# Fitting a nanobody to a DUF7793 domain

A binding site that mixes charged and greasy side chains poses an awkward chemical problem. Every charge that a binder covers loses some of its water and needs a partner in return, while the nonpolar groups beside it need a close fit. The site studied here, on a DUF7793 domain-containing protein from Maribellus, had this mixed character, and the binder was a nanobody of 115 residues. Structures and outcomes alike were computed rather than measured, so each change in binding reflects a prediction about that variant's interface.

Target sequence: MKEQIKISKISENEYLVGNNITSLMNPNTILVEAVGDQTDELALALKKVCEQLAAPVTGKINYLIDLNRCGKNSKKARATWIEMNSQERTSFVALYGLHPVAKVLATFIMGASGKKNFRFFNRREEALVWLTQMNGTINND

Starting nanobody: QVQLQESGGGLVQPGGSLRLSCAASGSISSFYLLGWYRQPPGKQREWVATITKLGGISYADSVKGRFAISRDNAKNTVYLQMNDLKPEDTAVYYCNAKKLNEESWGQGTQVTVSS

The two are predicted to dock like this:
Amino acid sequence: MKEQIKISKISENEYLVGNNITSLMNPNTILVEAVGDQTDELALALKKVCEQLAAPVTGKINYLIDLNRCGKNSKKARATWIEMNSQERTSFVALYGLHPVAKVLATFIMGASGKKNFRFFNRREEALVWLTQMNGTINND
Amino acid sequence: QVQLQESGGGLVQPGGSLRLSCAASGSISSFYLLGWYRQPPGKQREWVATITKLGGISYADSVKGRFAISRDNAKNTVYLQMNDLKPEDTAVYYCNAKKLNEESWGQGTQVTVSS
């Protein structure tokens, strides 16, 4: 039996996707609060909602991902995260969390992009500082 | 910003139960994520349970079936019912509340499971 993922609109730019919370912060940064196990169906639903949040945004999308409440990730969920990081519209991706599993997950998703667009941090403040620095780097350099 | 205060910790024998409470200084109904973490002796703090704004609940594997998170918005309180306690559950338990860009932590309450 296929799991049904409940998607609930909290506000104009904020959704519950199962127990995950995703929202658009600033003009071009999507926040994801990962909560609990990330199943095949949940990952696909989250990808769809992130695409919906990104649709009205001009240009590239940054991600800020909180892994502190994240459970197990299925094989297809991990593949889905890799696919999302590989999208042309995906700019910088900052993940953070104190769980040892979060670092392992982040390392697995880190691909050979040739651009250092994906970083893992222990704390949110470090991730935000890095995203701010990367956003301040104009693509004309 | 909300202030959080845990209570209900203590010494209990294996197989016993405790109910933790987390009283908030203001309304909790607007928080996206309410939850519990614990820090075992000599280890890093680990996630235990989360309840979302719309009532969705998630647990860490180590506590599934034994712990139950709940909330009472009228009393601005989050609860953790802990049943069938094991020595491995010994830790300081922290309450956590998060919305948008704000995150609040309680000071913690000690739970000790020992013969």
């Amino acid at each position: 039996m296929k799991e049904q993922i409940k998607i609930s609109k909290i506000s104009e730019n904020e959704y519950l996707v199962g127990n995950n919370i995703t929202s658009l912060m600033n003009p071009n940064t999507i926040l994801v609060e990962a909560v609990g196990d990330q199943t095949d169906e949940l990952a696909l639903a989250l990808k769809k909602v992130c695409e919906q949040l990104a649709a009205p945004v001009t240009g590239k999308i940054n991600y800020l991902i909180d892994l502190n409440r994240c459970g197990k990730n299925s094989k297809k969920a991990r593949a889905t995260w890799i696919e999302m990081n590989s999208q042309e519209r995906t700019s910088f991706v900052a993940l953070y969390g104190l769980h040892p599993v979060a670092k392992v997950l982040a390392t697995f998703i880190m691909g050979a992009s040739g651009k250092k667009n994906f970083r893992f941090f222990n704390r949110r403040e470090e991730a935000l500082v890095w995203l701010t620095q990367m956003n301040g780097t104009i693509n004309n350099d | 910003q909300v202030q959080l205060q845990e209570s209900g910790g203590g010494l209990v024998q294996p197989g016993g139960s405790l109910r933790l409470s987390c009283a908030a200084s203001g309304s909790i109904s607007s928080f996206y994520l309410l939850g519990w973490y614990r820090q075992p002796p000599g280890k890093q703090r680990e996630w235990v349970a989360t309840i979302t704004k719309l009532g969705g609940i998630s647990y860490a594997d180590s506590v599934k079936g034994r712990f139950a998170i709940s909330r009472d918005n009228a009393k601005n309180t989050v609860y953790l019912q802990m049943n069938d306690l094991k020595p491995e559950d010994t830790a300081v338990y922290y309450c956590n509340a998060k919305k948008l860009n704000e995150e609040s932590w309680g000071q913690g309450t000690q739970v000790t499971v020992s013969s």

Residues are numbered sequentially along each chain, without an antibody numbering scheme. In the starting model, the nanobody's CDR1 lay against target strand residues E14, I21 and E33, and CDR2 met the target's L16, N19 and V35. CDR3 reached the target's R124 and joined framework residues around the target's R69. Each round made one substitution in the parent sequence, meaning the best design up to that point, and was judged against it.

## CDR2 and the neighbours of the target's R69

In round 1 the binder was changed by I57A, in CDR2, and predicted binding improved. I57 had hydrogen-bonded to the target's N19 through its backbone, and alanine kept that bond. Elsewhere, the binder's D61 gained packing against the target's K72. A backbone bond needs no particular side chain, which probably made the isoleucine dispensable, although the local contacts did not explain the gain. A57 entered the parent sequence.

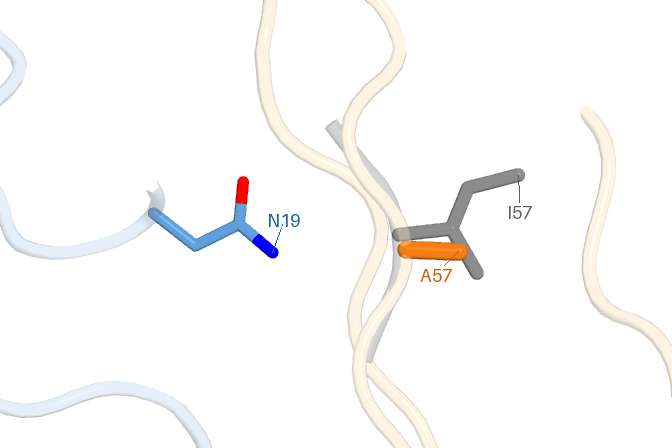
I57A beside the target's N19, with the old side chain in gray, the new one in orange and target residues in blue. Here and below, any dashes link polar atoms that lie close in one sampled model; the discussion ignores those that don't recur across predictions.

Round 2 tried N96Y, in CDR3, which made predicted binding much weaker. The binder's N96 had hydrogen-bonded to the target's R69, and with tyrosine there the complex could not be modelled reliably. An asparagine amide can accept a hydrogen bond from arginine at short reach, whereas tyrosine carries its polar group at the far end of a ring. Loss of that bond was a plausible cause, and N96 stayed.

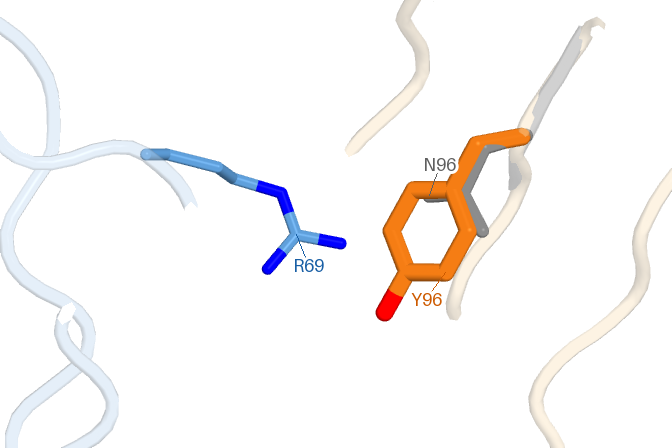
N96Y, laid onto the earlier design's pose, with the target's R69.

The T50E change of round 3, in CDR2, badly hurt predicted binding. The binder's T50 had rested against the target's V35 and R69, and the variant had no dependable placement. A glutamate near an arginine can look attractive, but this one was longer than threonine and would have brought a charge up to a valine. The position may have lacked room for it.

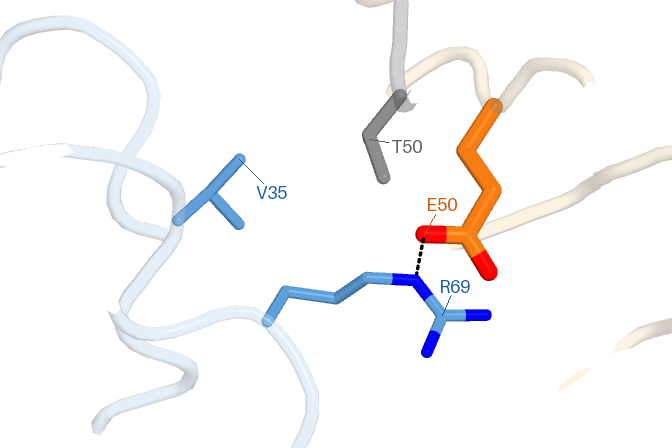
T50E with the target's V35 and R69.

When L33F, in CDR1, was modelled in round 4, the complex was strongly destabilized. The binder's L33 had touched the target's I21, E33, V35 and R69, bridging the strands and the neighbouring loops. No trustworthy arrangement emerged for phenylalanine. It preserved the hydrophobic character, so its broad, rigid shape was the likelier problem.

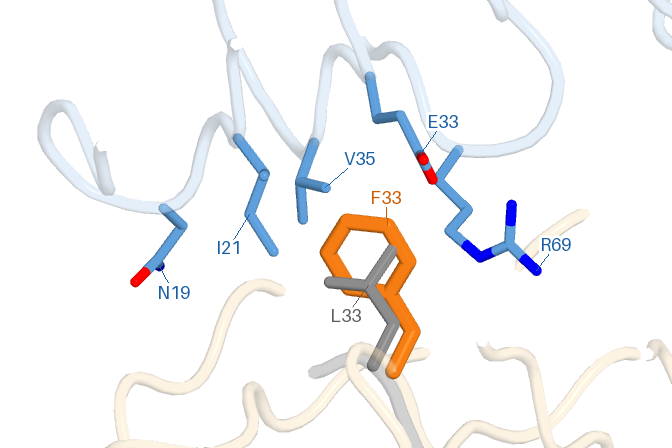
L33F among the target's N19, I21, E33, V35 and R69.

Round 5 changed the binder by T50Y, and a severe loss of predicted binding followed. Threonine's fit against the target's V35 and R69 gave way to an uncertain model. Tyrosine retained a hydroxyl, and its ring could in principle stack on arginine, but the added bulk probably did not fit.

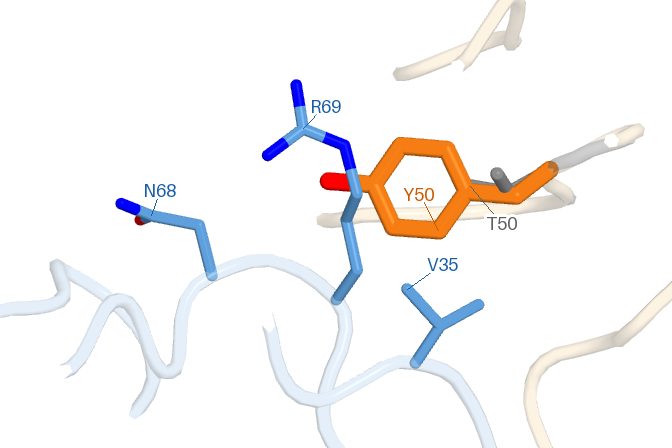
T50Y, superimposed on the earlier design's pose, with the target's V35, N68 and R69.

In round 6, T50M made predicted binding far weaker. Again no reliable complex replaced the one in which threonine met the target's V35 and R69. Methionine is flexible and uncharged, so neither charge nor rigidity could account for all the results at this position. Every replacement was longer than threonine and lacked its branch near the backbone, suggesting a need for a compact residue. The parent sequence kept T50.

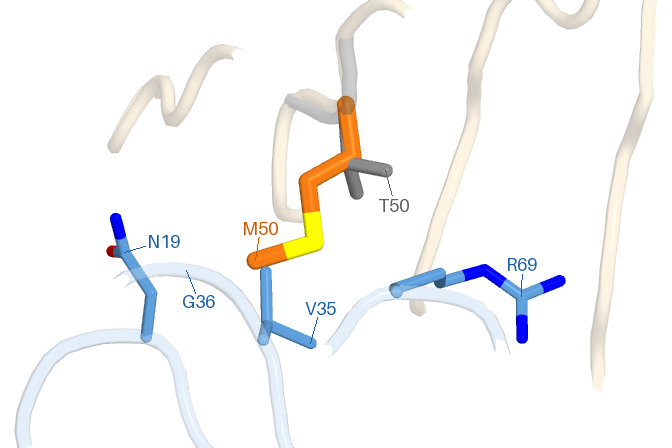
T50M, placed on the earlier design's pose, with the target's N19, V35, G36 and R69.

## The surface around the target's V35 and R69

The S58A change of round 7, in CDR2, helped predicted binding. The binder's S58 had hydrogen-bonded to the target's N19 and packed against V35. Alanine gave up the bond and kept the packing, while the binder's Y32 lost a contact with the target's I10. An interface hydrogen bond replaces bonds to water and may yield little net benefit, so a methyl group perhaps suited the neighbouring valine better. A58 joined A57 in the parent sequence.

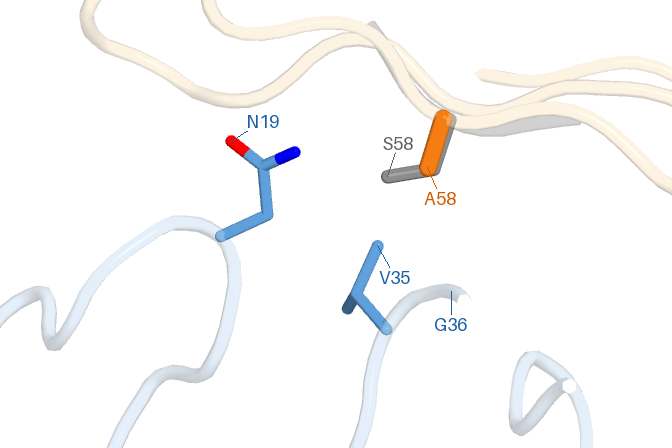
S58A with the target's N19, V35 and G36.

When L33V was modelled in round 8, the complex was greatly destabilized. Leucine's contacts with the target's I21, E33, V35 and R69 had no reliable counterpart, because the variant's position was uncertain. Valine is a carbon shorter and may have been unable to span that patch. A smaller side chain had thus fared poorly here, as a larger one had.

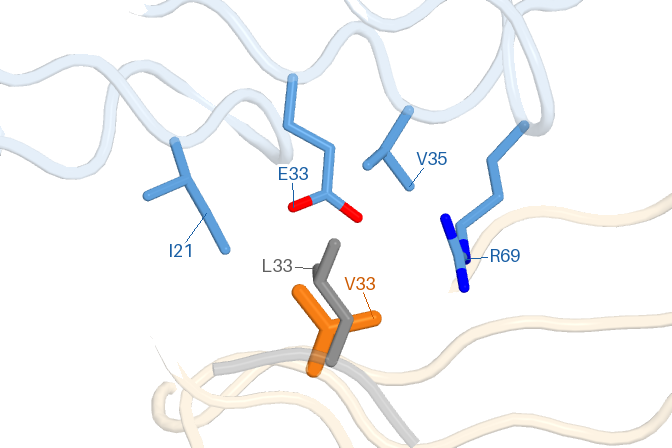
L33V among the target's I21, E33, V35 and R69.

In round 9 the binder was changed by E103L, in CDR3, and predicted binding fell sharply. The binder's E103 had formed a salt bridge with the target's R69, which leucine only grazed. The hydrogen bond from the binder's N96 to that arginine disappeared too. The glutamate therefore seemed both to balance the arginine's charge and to hold it in place for another partner, and E103 was retained.

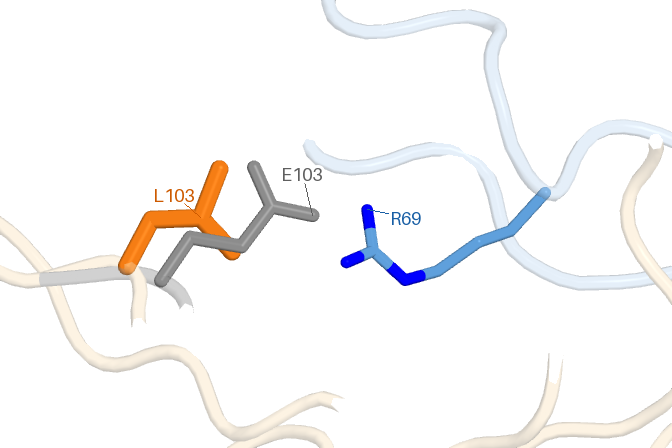
E103L beside the target's R69.

L33I, in round 10, made predicted binding much weaker. Isoleucine still reached the target's I21, E33 and R69 but lost leucine's contact with V35, and the binder's D61 no longer packed against the target's K72. Leucine and isoleucine are isomers that differ in where they branch. Together with the phenylalanine and valine results, this suggested that binder position 33 depended on leucine's particular shape, and the parent sequence kept it.

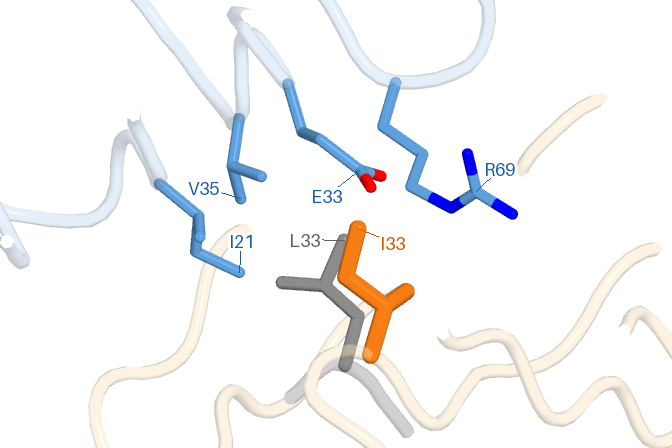
L33I among the target's I21, E33, V35 and R69.

## Along CDR3 and CDR2

The L100D change of round 11, in CDR3, greatly hurt predicted binding. The binder's L100 had only brushed the target's E14, S23, L31 and R124, yet the aspartate variant could not be placed with confidence. Such light contacts did not explain so large an effect. A charge may have been unwelcome near the target's L31, or the substitution may have altered the loop's shape.

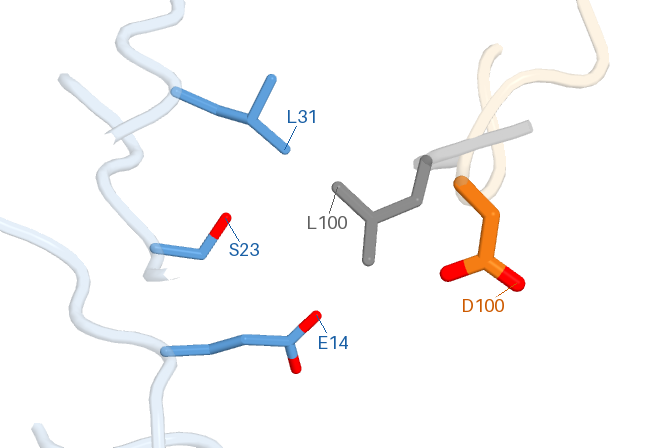
L100D, laid onto the earlier design's pose, with the target's E14, S23 and L31.

When T52N, in CDR2, was modelled in round 12, the complex was destabilized. The binder's T52 had packed against the target's L16 and N19. Asparagine kept the L16 contact and exchanged packing on N19 for a hydrogen bond, while the binder's K98 lost a hydrogen bond to the target's Y96. The new bond apparently did not repay these losses, and T52 stayed.

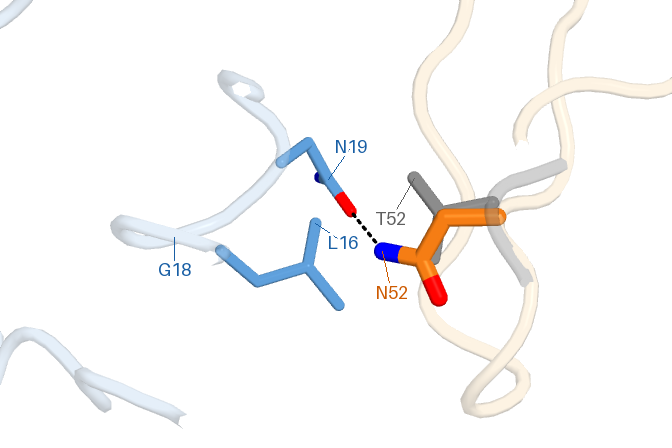
T52N with the target's L16, G18 and N19.

Round 13 changed the binder by N96L, and the predicted result was a severe impairment. Where asparagine had hydrogen-bonded to the target's R69, leucine gave no credible model of the complex. The two side chains are similar in size and branching, but leucine cannot accept a hydrogen bond. This pointed to the amide's chemistry as the important feature.

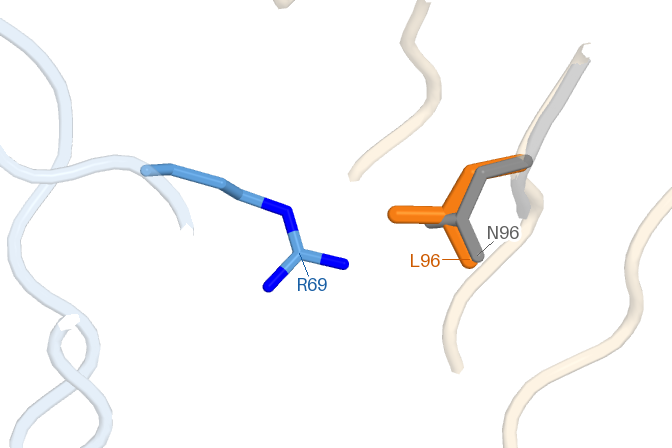
N96L, superimposed on the earlier design's pose, with the target's R69.

In round 14, N96W made predicted binding weaker. Tryptophan packed against the target's R69 in place of asparagine's hydrogen bond. The binder also lost the packing of L33 on the target's R69, the packing of D61 on the target's K72, and the bond from K98 to the target's Y96. The decline was milder than with tyrosine or leucine, so size alone could not explain this position. An indole against arginine may have offered partial compensation, but no replacement matched N96, which remained.

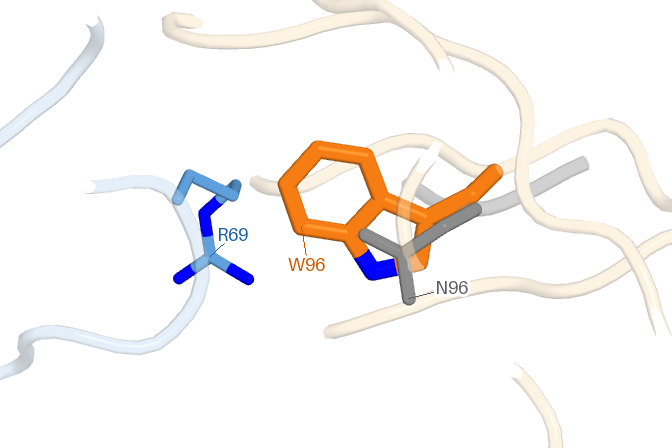
N96W beside the target's R69.

## The strand face around the target's E14 and L31

The Y32R change of round 15, in CDR1, helped predicted binding. The binder's Y32 had hydrogen-bonded to the target's E14 and packed against E14 and I21. Arginine kept the I21 contact, formed salt bridges with the target's E14 and E33, and hydrogen-bonded to S23. Its hydrocarbon stem and charged tip appeared well matched to an isoleucine flanked by acids. Meanwhile, the binder's K98 lost its packing on the target's E33 and its salt bridge with D66, but also escaped a close approach to the like-charged R69. R32 was carried into the parent sequence.

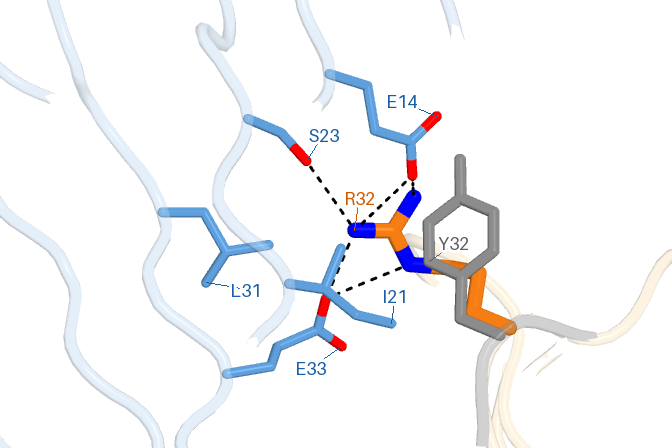
Y32R with the target's E14, I21, S23, L31 and E33.

When L100K was modelled in round 16, the complex was strongly destabilized. In this parent sequence the binder's L100 hydrogen-bonded through its backbone to the target's R124, and the lysine variant had no reliable placement. Lysine could in principle make the same backbone bond, so that contact did not explain the result. With charges of either sign now disfavoured, the leucine may have been supporting the loop's shape or suiting the nearby nonpolar surface. It was kept.

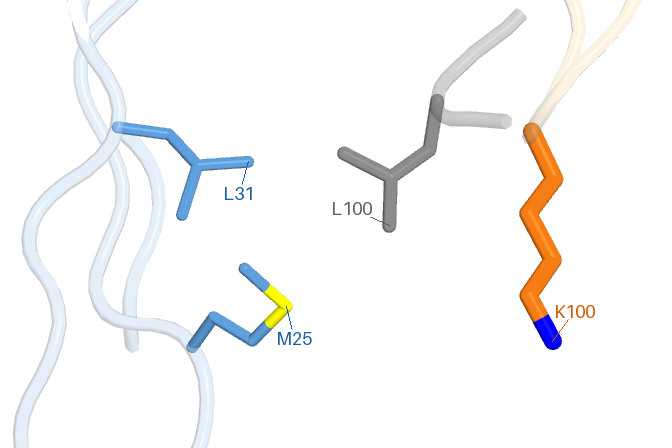
L100K with the target's M25 and L31.

## What this target wants from a binder

The best design overall came from round 15 and carried Y32R, I57A and S58A. Its interface was modelled with confidence, and it was predicted to bind far better than the starting nanobody.

Final nanobody: QVQLQESGGGLVQPGGSLRLSCAASGSISSFRLLGWYRQPPGKQREWVATITKLGGAAYADSVKGRFAISRDNAKNTVYLQMNDLKPEDTAVYYCNAKKLNEESWGQGTQVTVSS

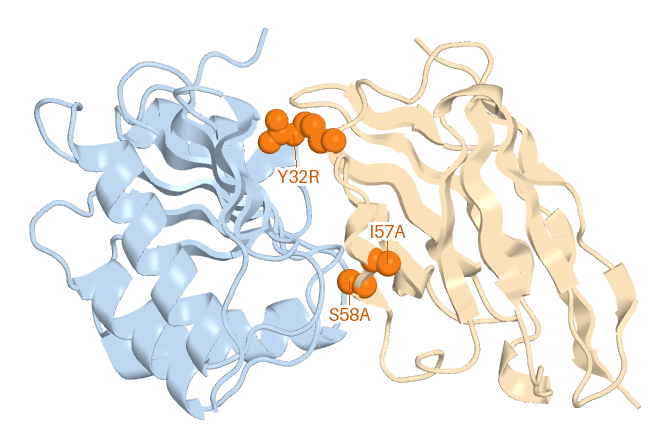
The whole final complex, with the target in pale blue, the binder in pale orange and the side chains that differ from the start as orange spheres.

The predictions favoured polar partners for the target's R69, with an acid at binder position 103 and a small amide at 96. The binder's framework residues Y37 and W47 also contacted this arginine, though they were never varied. The target's acidic E14 and E33 suited arginine at binder position 32, alongside the binder's K98, which paired with E33.

The nonpolar surface around the target's I21 and V35 favoured an exact fit, with leucine at binder position 33 and a compact threonine at 50. Along CDR2, the models preferred threonine at 52, against the target's L16, and alanine at 57 and 58, where the backbone of 57 still bonded to the target's N19. In CDR3 they preferred leucine at 100 despite its light contacts.

The predictions argued against longer side chains at binder position 50, reshaping L33, placing a charge at 100, and exchanging the polar partners of the target's R69 for hydrophobic ones. They also gave no reason to value a hydrogen bond for its own sake, since the design improved when the binder's S58 gave up its bond to the target's N19 and declined when position 52 gained one.